# Substitutions in a minibinder against a VapC family toxin

The surface this binder covers belongs to a type II toxin-antitoxin system VapC family toxin from Gammaproteobacteria. It combines helical faces, carrying both charged and nonpolar side chains, with a largely hydrophobic loop. The 69-residue minibinder lays its N-terminal loop along that target loop and reaches the surrounding surface with three helices.

Target sequence: MKQLDLVIILDTHTFLWYVAEPEQLGHQAVELIEEAALTRQLFVSAVTFWEIALLQAKRKVLIPISVAQIRSRSLSGGLQETTIDGEVAALAVNLRGLPSNLADRLIVATALQGYKLITADPALLAWEGRLPRFDSRS

Starting binder: NEDQKFISLPFLLEEIVEQGEPAYEEYAKLYSEHGVGKEKLDEYLAKYLKFKKYRDKVREKAEKRVKKQ

Predicted structure:
Amino acid sequence: MKQLDLVIILDTHTFLWYVAEPEQLGHQAVELIEEAALTRQLFVSAVTFWEIALLQAKRKVLIPISVAQIRSRSLSGGLQETTIDGEVAALAVNLRGLPSNLADRLIVATALQGYKLITADPALLAWEGRLPRFDSRS
Amino acid sequence: NEDQKFISLPFLLEEIVEQGEPAYEEYAKLYSEHGVGKEKLDEYLAKYLKFKKYRDKVREKAEKRVKKQ
């Protein structure tokens, strides 16, 4: 029995690396993510799939299958999805010192509910709030 | 149109590894519909295979840790 397992949540860019460009992840991040997937402690926010759909709609990326297929295959492979309820949405508004990117604020607010955030975004890594974080490139 | 970043998906590449030529032909057609030729698909597959060797070792190590506790 593992003594301490951290439940982890990926930000959108880390999720995209994981499903599409996993060589961008650092070795320690890969180890953390794969162990969490095996023990069903790997999460992504529902807002991540909204962000990916926006990237497709804005023609920023070309992905050969739908966002729904990316989501369903990821969930079948051990990923879990968190929803965004009103409590998380209200908290996201008041995260002092965090950049104003709405999706990032929602993901950080979700992580404050008991997740370790896996991210490579320097602003999220440097944020002054009390949040366990791990650099996706490490 | 402006250039877009094509995102190859390891999910599809793994199906090629598991199923062989039928999956390869299916996904070569899919990639071609997005302007990505077989040479590029082969590059993606080779890159994935290199990563897969590493990931499989990581998964085996993680499985041993989970069983041990």
């Amino acid at each position: 029995m593992k003594q301490l397992d951290l439940v982890i949540i990926l930000d959108t860019h880390t999720f995209l690396w994981y499903v599409a460009e996993p060589e961008q992840l650092g070795h320690q991040a890969v180890e953390l993510i794969e162990e969490a997937a095996l023990t069903r402690q790997l999460f992504v926010s529902a807002v991540t799939f909204w962000e990916i759909a926006l990237l497709q709609a804005k023609r920023k990326v070309l992905i050969p299958i739908s966002v729904a297929q990316i989501r369903s295959r990821s969930l079948s492979g051990g990923l879990q999805e968190t929803t965004i309820d009103g409590e998380v949405a209200a908290l996201a508004v008041n995260l002092r010192g965090l950049p104003s990117n709405l999706a990032d604020r929602l993901i950080v607010a979700t992580a404050l509910q008991g997740y370790k955030l896996i991210t490579a975004d320097p602003a999220l890594l440097a944020w002054e709030g009390r949040l366990p974080r791990f650099d996706s490139r490490s | 149109n402006e250039d877009q970043k094509f995102i190859s998906l390891p999910f599809l590449l793994e199906e090629i590894v598991e199923q062989g030529e039928p999956a390869y032909e299916e996904y070569a057609k899919l990639y071609s519909e997005h302007g990505v030729g077989k040479e590029k698909l082969d590059e993606y597959l080779a890159k994935y295979l290199k990563f897969k060797k590493y990931r499989d070792k990581v998964r085996e190590k993680a499985e041993k840790r989970v069983k041990k506790q």

All structures and binding outcomes here are computed, not measured. Each mutant is built on and compared with the baseline, the best design up to that point. Substitutions are always in the binder, and target residues are identified as such.

## 1. Q4N

With Q4N, the binder is expected to retain its affinity. Q4, in the N-terminal loop, rests against target R59 and L62 and hydrogen-bonds to the backbone of that arginine. The shorter asparagine only grazes the target loop, suggesting that these contacts contribute little.

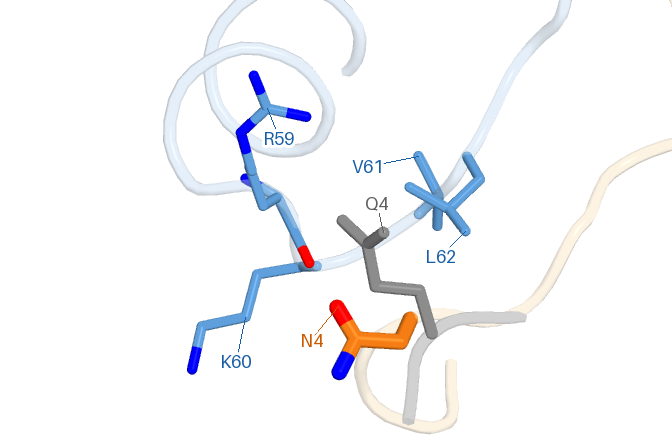
Q4N beside target R59, K60, V61 and L62, with the old side chain gray, the new one orange and target residues blue. Each close-up shows one of several predicted models, with close polar atoms joined by dashes; a bond that most other predictions lack is treated as absent in the text.

## 2. F11L+E63S

Introducing F11L+E63S has no appreciable effect on predicted binding. In helix 1, leucine takes over the phenylalanine's contact with target R73. In helix 3, serine gives up most of the glutamate's contact with target L38. Together, the two smaller side chains appear adequate.

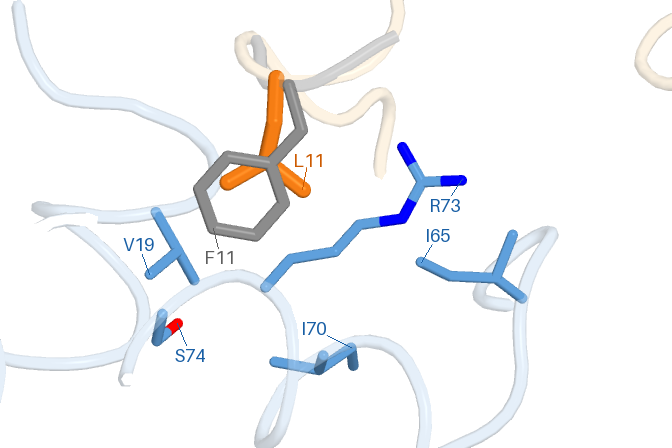
F11L, shown with target V19, I65, I70, R73 and S74.

## 3. L9P

For L9P, the computed result is a gain in binding, and this mutant becomes the baseline. Position 9, just before helix 1, lies against target P64 and I65 as either residue, while binder Q4 loses its hydrogen bond to the target R59 backbone. The contacts do not explain the gain. Proline restricts backbone rotation, so it may hold the loop in a shape suited to binding.

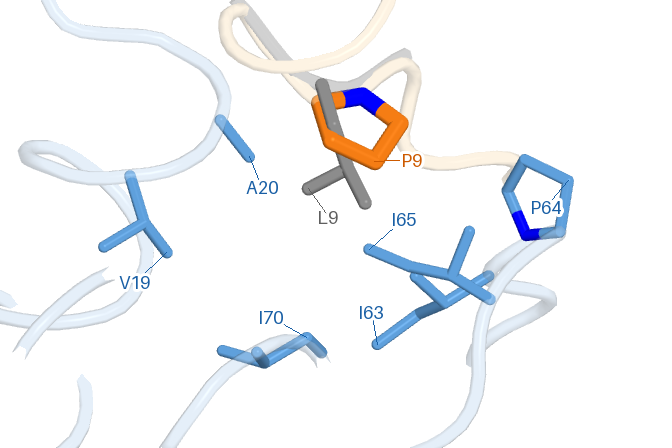
L9P among target V19, A20, I63, P64, I65 and I70.

## 4. L12H

With L12H, the binder is expected to bind about as tightly. L12, in helix 1, touches target I65. With histidine the binder shifts its pose: H12 meets target V19, I70 and R73, and hydrogen-bonds to target S74 and the V19 backbone. Binder S8 gains hydrogen bonds to target L62 while Q4 loses contacts, so gains and losses may cancel.

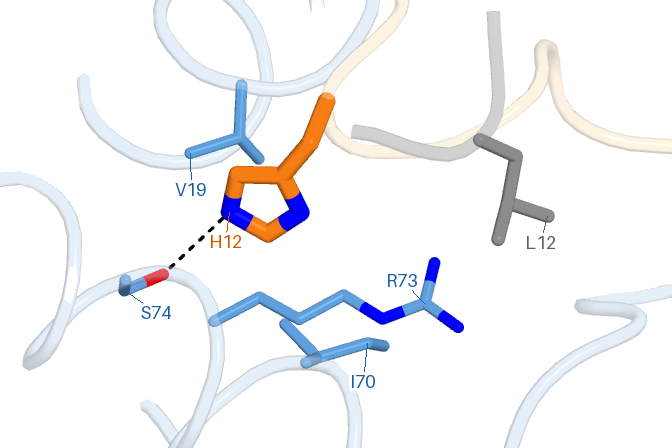
L12H near target V19, I70, R73 and S74, with the old binder laid onto the new pose.

## 5. I7V+A62R

For I7V+A62R, predicted affinity falls below the baseline. Valine keeps the loop isoleucine's contacts with target A20, V61 and I63, but offers less nonpolar bulk. In helix 3, arginine adds target L38 to the alanine's contact with target E35, without forming a salt bridge, and binder R59 stops packing against target E34. Either substitution could be responsible.

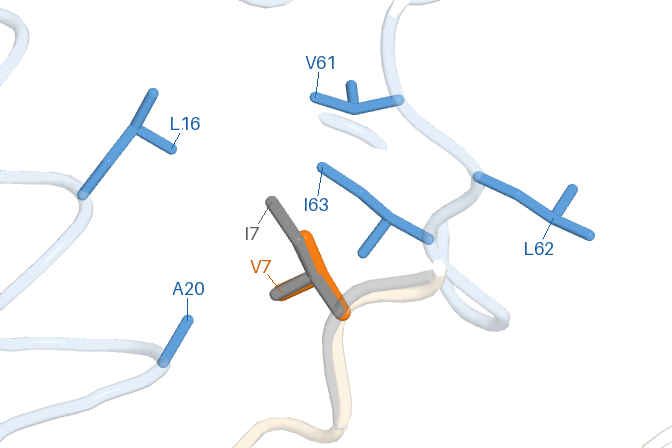
I7V with target L16, A20, V61, L62 and I63.

## 6. Q4D

Introducing Q4D leaves predicted binding essentially unchanged. In the current baseline, Q4 touches target R59, V61 and L62 and hydrogen-bonds to the V61 backbone. Aspartate makes no lasting contact. Binder K5 also rearranges, losing its salt bridge to target E21 but gaining a hydrogen bond to the target R59 backbone. As with Q4N, the glutamine looks dispensable.

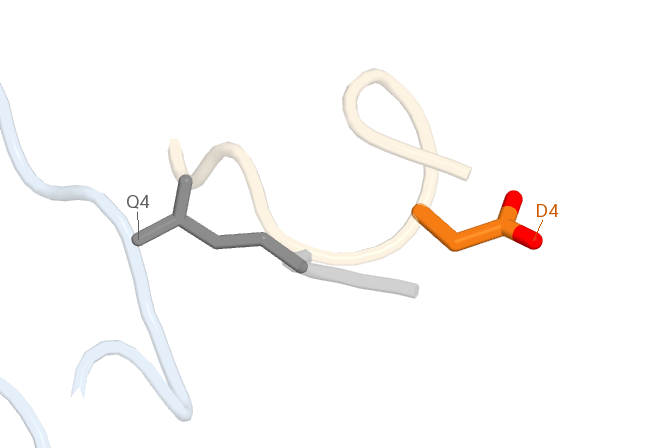
Q4D, with the old binder laid onto the new pose and no target residue close enough to draw.

## 7. K5P

K5P gives parity with the baseline in computed binding. Proline has neither a charge nor a backbone NH, and the lysine's salt bridge to target E21 and backbone hydrogen bond with target K60 both disappear. The backbone bond with target L62 survives and may be the more important link between the two loops.

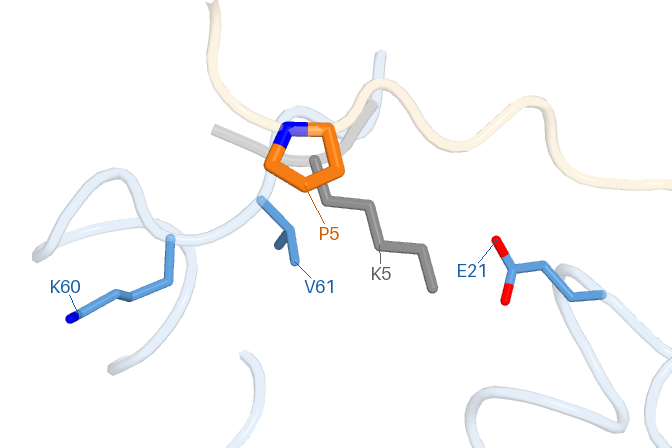
K5P beside target E21, K60 and V61.

## 8. F6L+Y54K

With F6L+Y54K, the binder is expected to bind far less tightly. In the loop, F6 spans target L62 and P64, whereas leucine reaches only L62. In helix 3, Y54 lies against target H27 and V30 and hydrogen-bonds to the H27 backbone, whereas lysine finds no stable partner. Losing flat aromatic surfaces at both sites plausibly explains the large drop, but their shares cannot be separated.

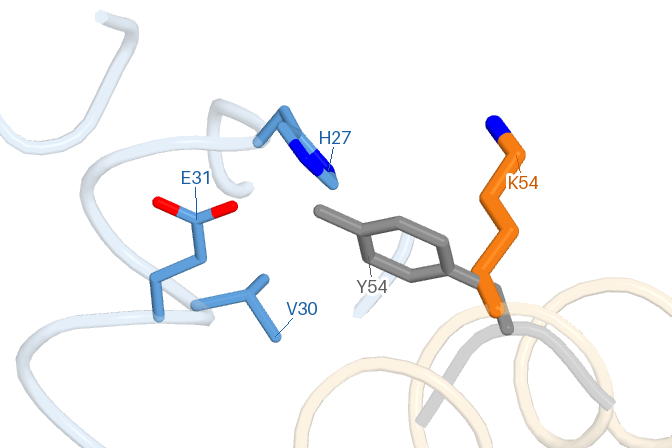
Y54K near target H27, V30 and E31.

## 9. L30V

L30V lowers predicted affinity. L30 extends from helix 2 onto the ring of target P64, which the shorter valine scarcely reaches. Both residues are hydrophobic, so the likely issue is reach, although valine is also less comfortable in a helix.

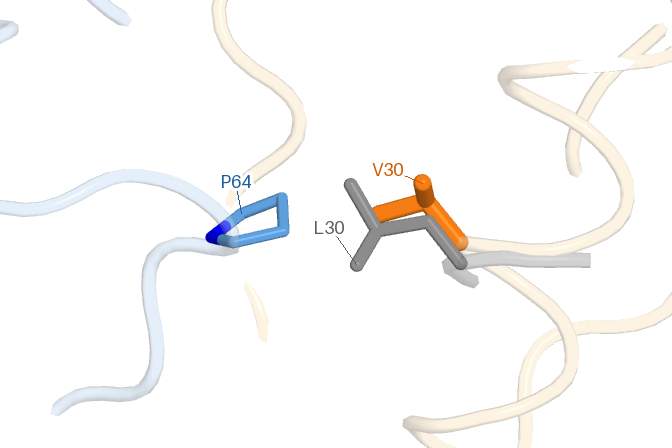
L30V opposite target P64.

## 10. L12W

Introducing L12W makes no real difference to modelled binding. Tryptophan preserves the leucine's contact with target I65 and adds target P64. Meanwhile, binder L30 loses target P64 and binder P10 loses target P22. The large ring seems to redistribute packing without improving it.

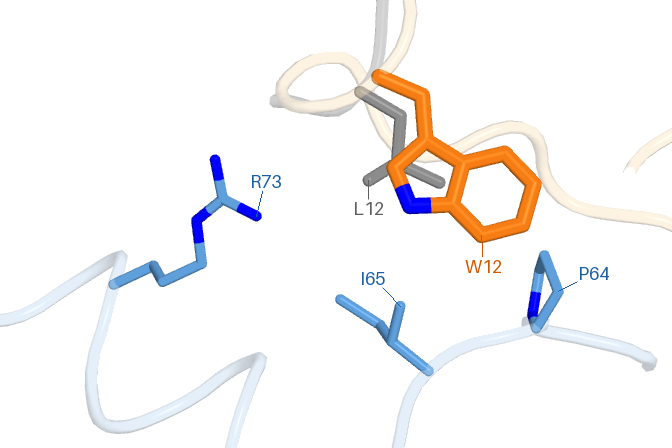
L12W with target P64, I65 and R73.

## 11. Y31A

The computed result for Y31A is a loss of binding. In the baseline, this helix 2 tyrosine also lies against target P64, and alanine is too small to do so. New contacts from binder P9 and F11 to target I63 and I65, respectively, do not compensate. Together with L30V, this suggests that covering the target's proline matters.

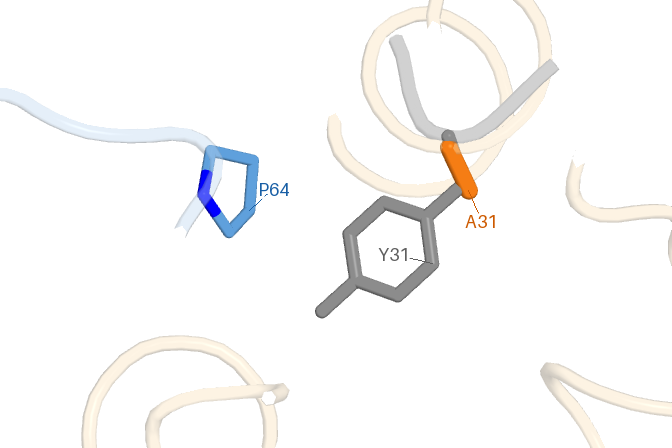
Y31A opposite target P64.

## 12. H34K

With H34K, the binder is expected to bind as tightly as before. Lysine matches the helix 2 histidine's contacts with target L62 and P64, probably using the hydrocarbon part of its side chain. A ring does not appear necessary here.

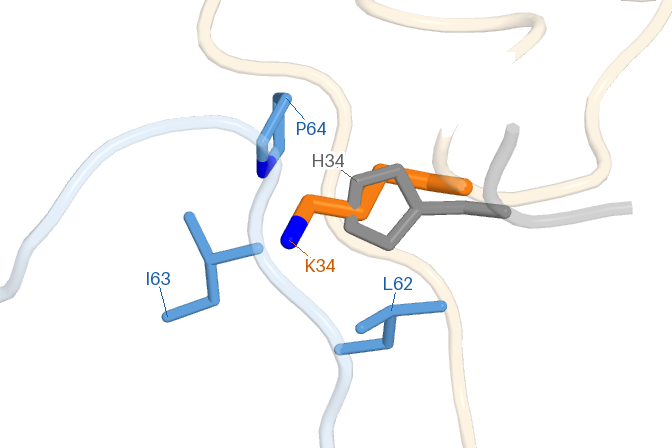
H34K beside target L62, I63 and P64.

## 13. R55L

R55L reduces predicted affinity. Arginine and leucine both touch target E34 from helix 3, so the direct contacts do not account for the loss. Although R55 forms no salt bridge, its positive charge may suit this acidic target helix better than a nonpolar group does.

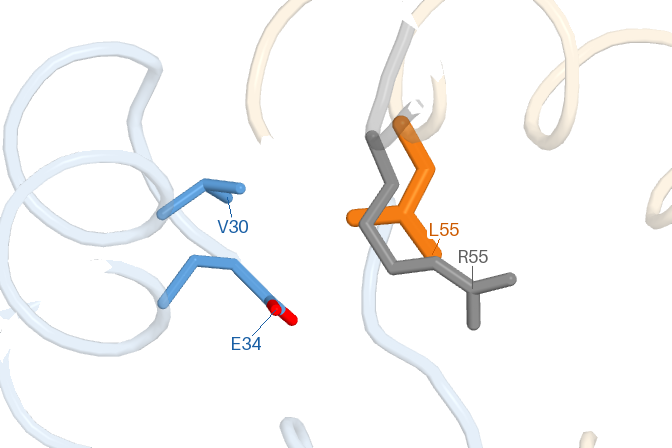
R55L near target V30 and E34.

## 14. E63M

Introducing E63M has little effect on predicted binding. A hydrophobic methionine might seem a natural partner for target L38, but it only brushes that residue, where glutamate packed against it. This contact, near the end of helix 3, appears to count for little.

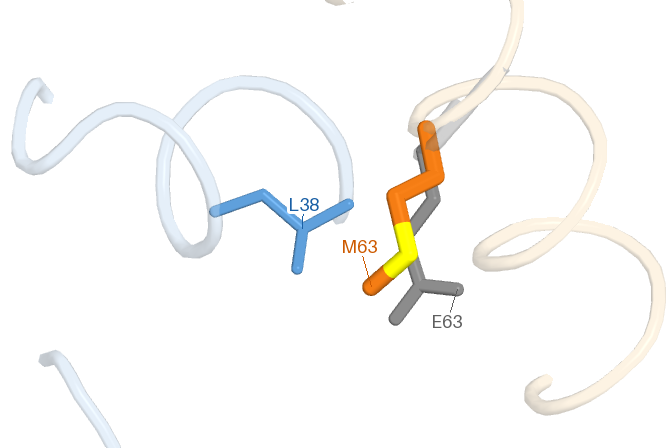
E63M opposite target L38.

## 15. E63G

For E63G, computed binding again matches the baseline. Glycine removes the side chain and nearly all contact with target L38. Binder P10 and F11 also lose touch with target P22 and V19, respectively. With serine, methionine and glycine all tolerated, position 63 seems to have no particular requirement.

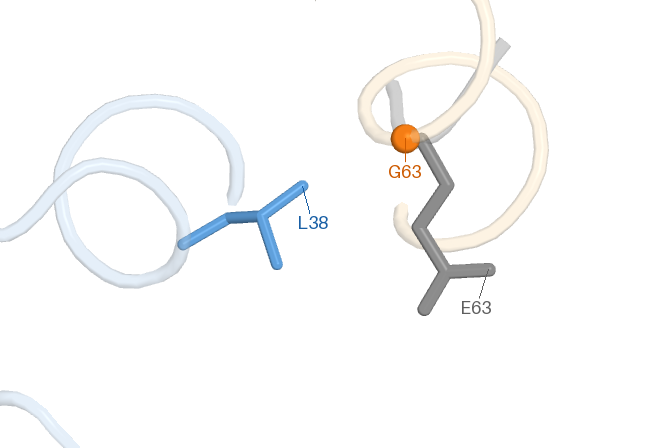
E63G opposite target L38.

## 16. H34L+K47Y

With H34L+K47Y, the binder is expected to bind less tightly. Leucine keeps the histidine's contacts with target L62 and P64. In helix 3, K47 only skims target E23 in this baseline, and tyrosine makes no persistent contact. These small changes leave the loss unexplained. Removing a positive charge near the target glutamate may matter, but neither substitution is tested alone.

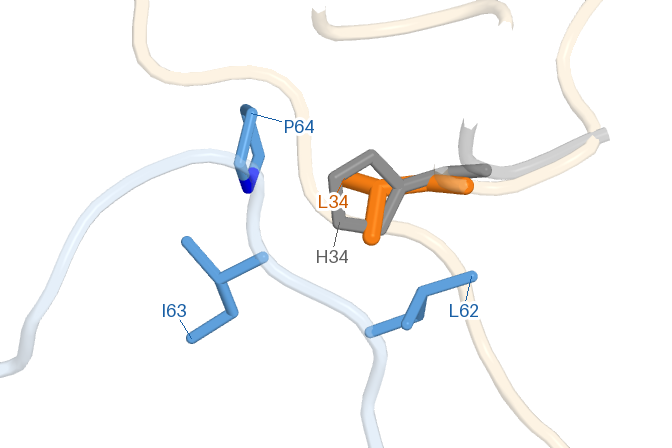
H34L beside target L62, I63 and P64.

## 17. L12V

L12V weakens predicted affinity. Valine loses the leucine's contact with target I65 and gains nothing in its place, while binder P10 loses target P22. Histidine and tryptophan both reach the target and are tolerated, so position 12 appears to need sufficient length more than a specific chemistry.

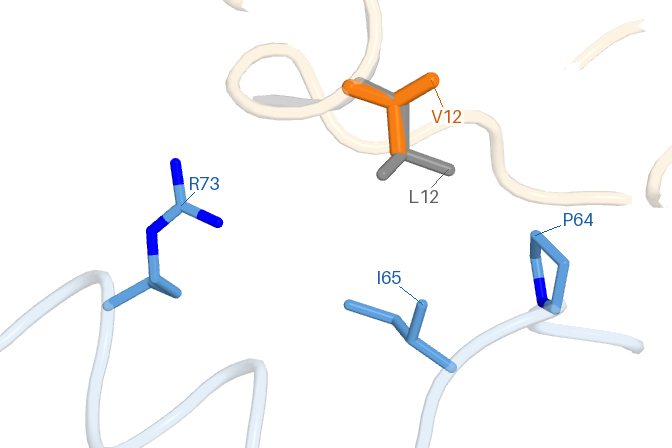
L12V with target P64, I65 and R73.

## 18. I7L+Y54H

Introducing I7L+Y54H improves predicted binding, and both substitutions enter the baseline alongside L9P. Leucine keeps the isoleucine's contacts with target A20, V61 and I63 and its backbone bond with target L62, while also reaching target L16 and E21. Histidine loses the tyrosine's hydrogen bond but, unlike the earlier lysine, keeps a ring against target H27 and V30. A better fit at position 7 is a plausible cause, though the pairing prevents assigning credit.

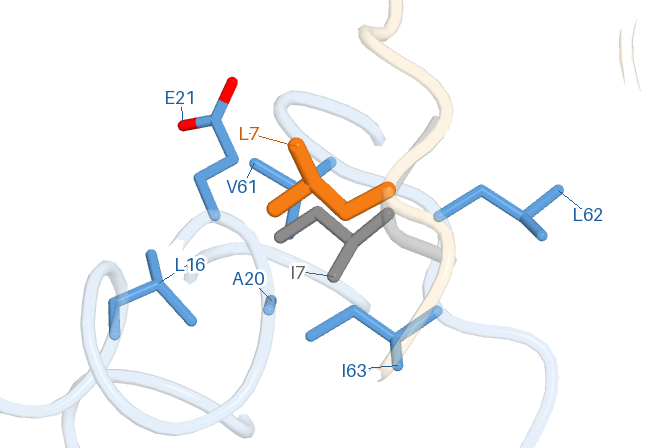
I7L among target L16, A20, E21, V61, L62 and I63.

## 19. P10N

The computed result for P10N is a further gain in binding, and it is carried forward. At the start of helix 1, proline rests on target V19, A20 and P22 but cannot donate a hydrogen bond. Asparagine still touches target V19 and P22, and its side chain hydrogen-bonds to the backbone of target Y18 and V19. It also forms a backbone-to-backbone bond with target V19, while binder F11 gains contact with target S74. Satisfying the target's exposed backbone groups probably drives the improvement.

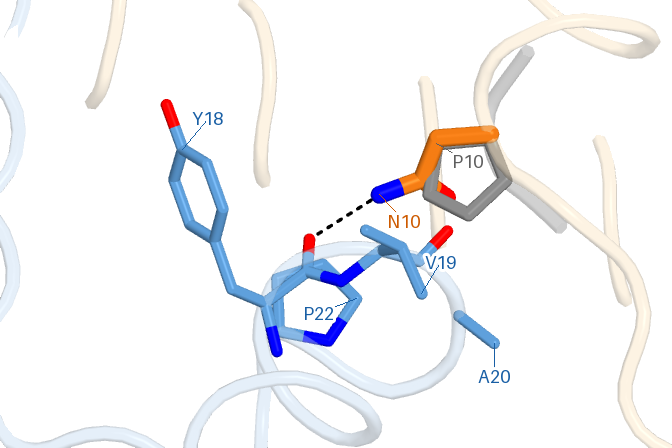
P10N beside target Y18, V19, A20 and P22.

## The resulting design

The best design carries I7L+L9P+P10N+Y54H. It is predicted to bind far better than the starting binder, and its interface is modelled with confidence.

Final binder: NEDQKFLSPNFLLEEIVEQGEPAYEEYAKLYSEHGVGKEKLDEYLAKYLKFKKHRDKVREKAEKRVKKQ

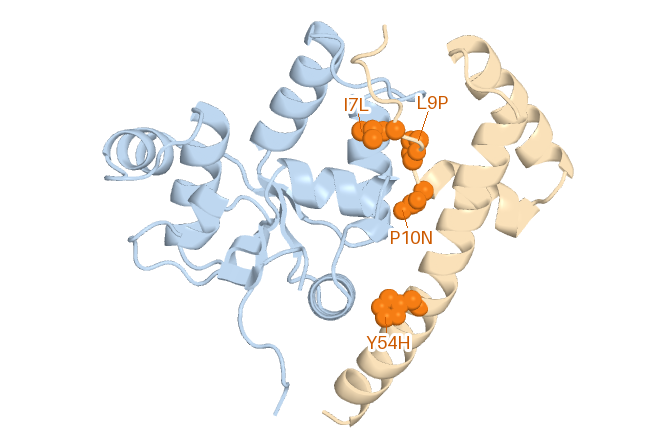
The final complex, with the target pale blue, the binder pale orange and side chains that differ from the start as orange spheres.

## What this target wants from a binder

The predictions favor close nonpolar packing around the target loop from V61 to I65, with backbone pairing to target L62. Binder position 7 does well with leucine reaching toward target L16 and A20, though that evidence comes from a double substitution. Proline is favored at position 9, and asparagine at position 10, where it can hydrogen-bond to the target backbone. Target P64 is best kept covered by binder L30 and Y31, and position 12 needs enough length to reach the target.

Along helix 3, the predictions favor a ring at position 54 against target H27 and V30, again on paired evidence, and arginine over leucine at position 55. Binder E15, R59 and R65 form salt bridges with target R73, E34 and E35, respectively, but their value is untested.

Binder positions 4 and 63 are permissive, and positions 5, 11 and 34 each accept an alternative. The changes to avoid, on these predictions, are shortening the side chains at 12, 30 or 31, replacing R55 with leucine, the pairs I7V+A62R and H34L+K47Y, and above all losing both aromatic rings at positions 6 and 54.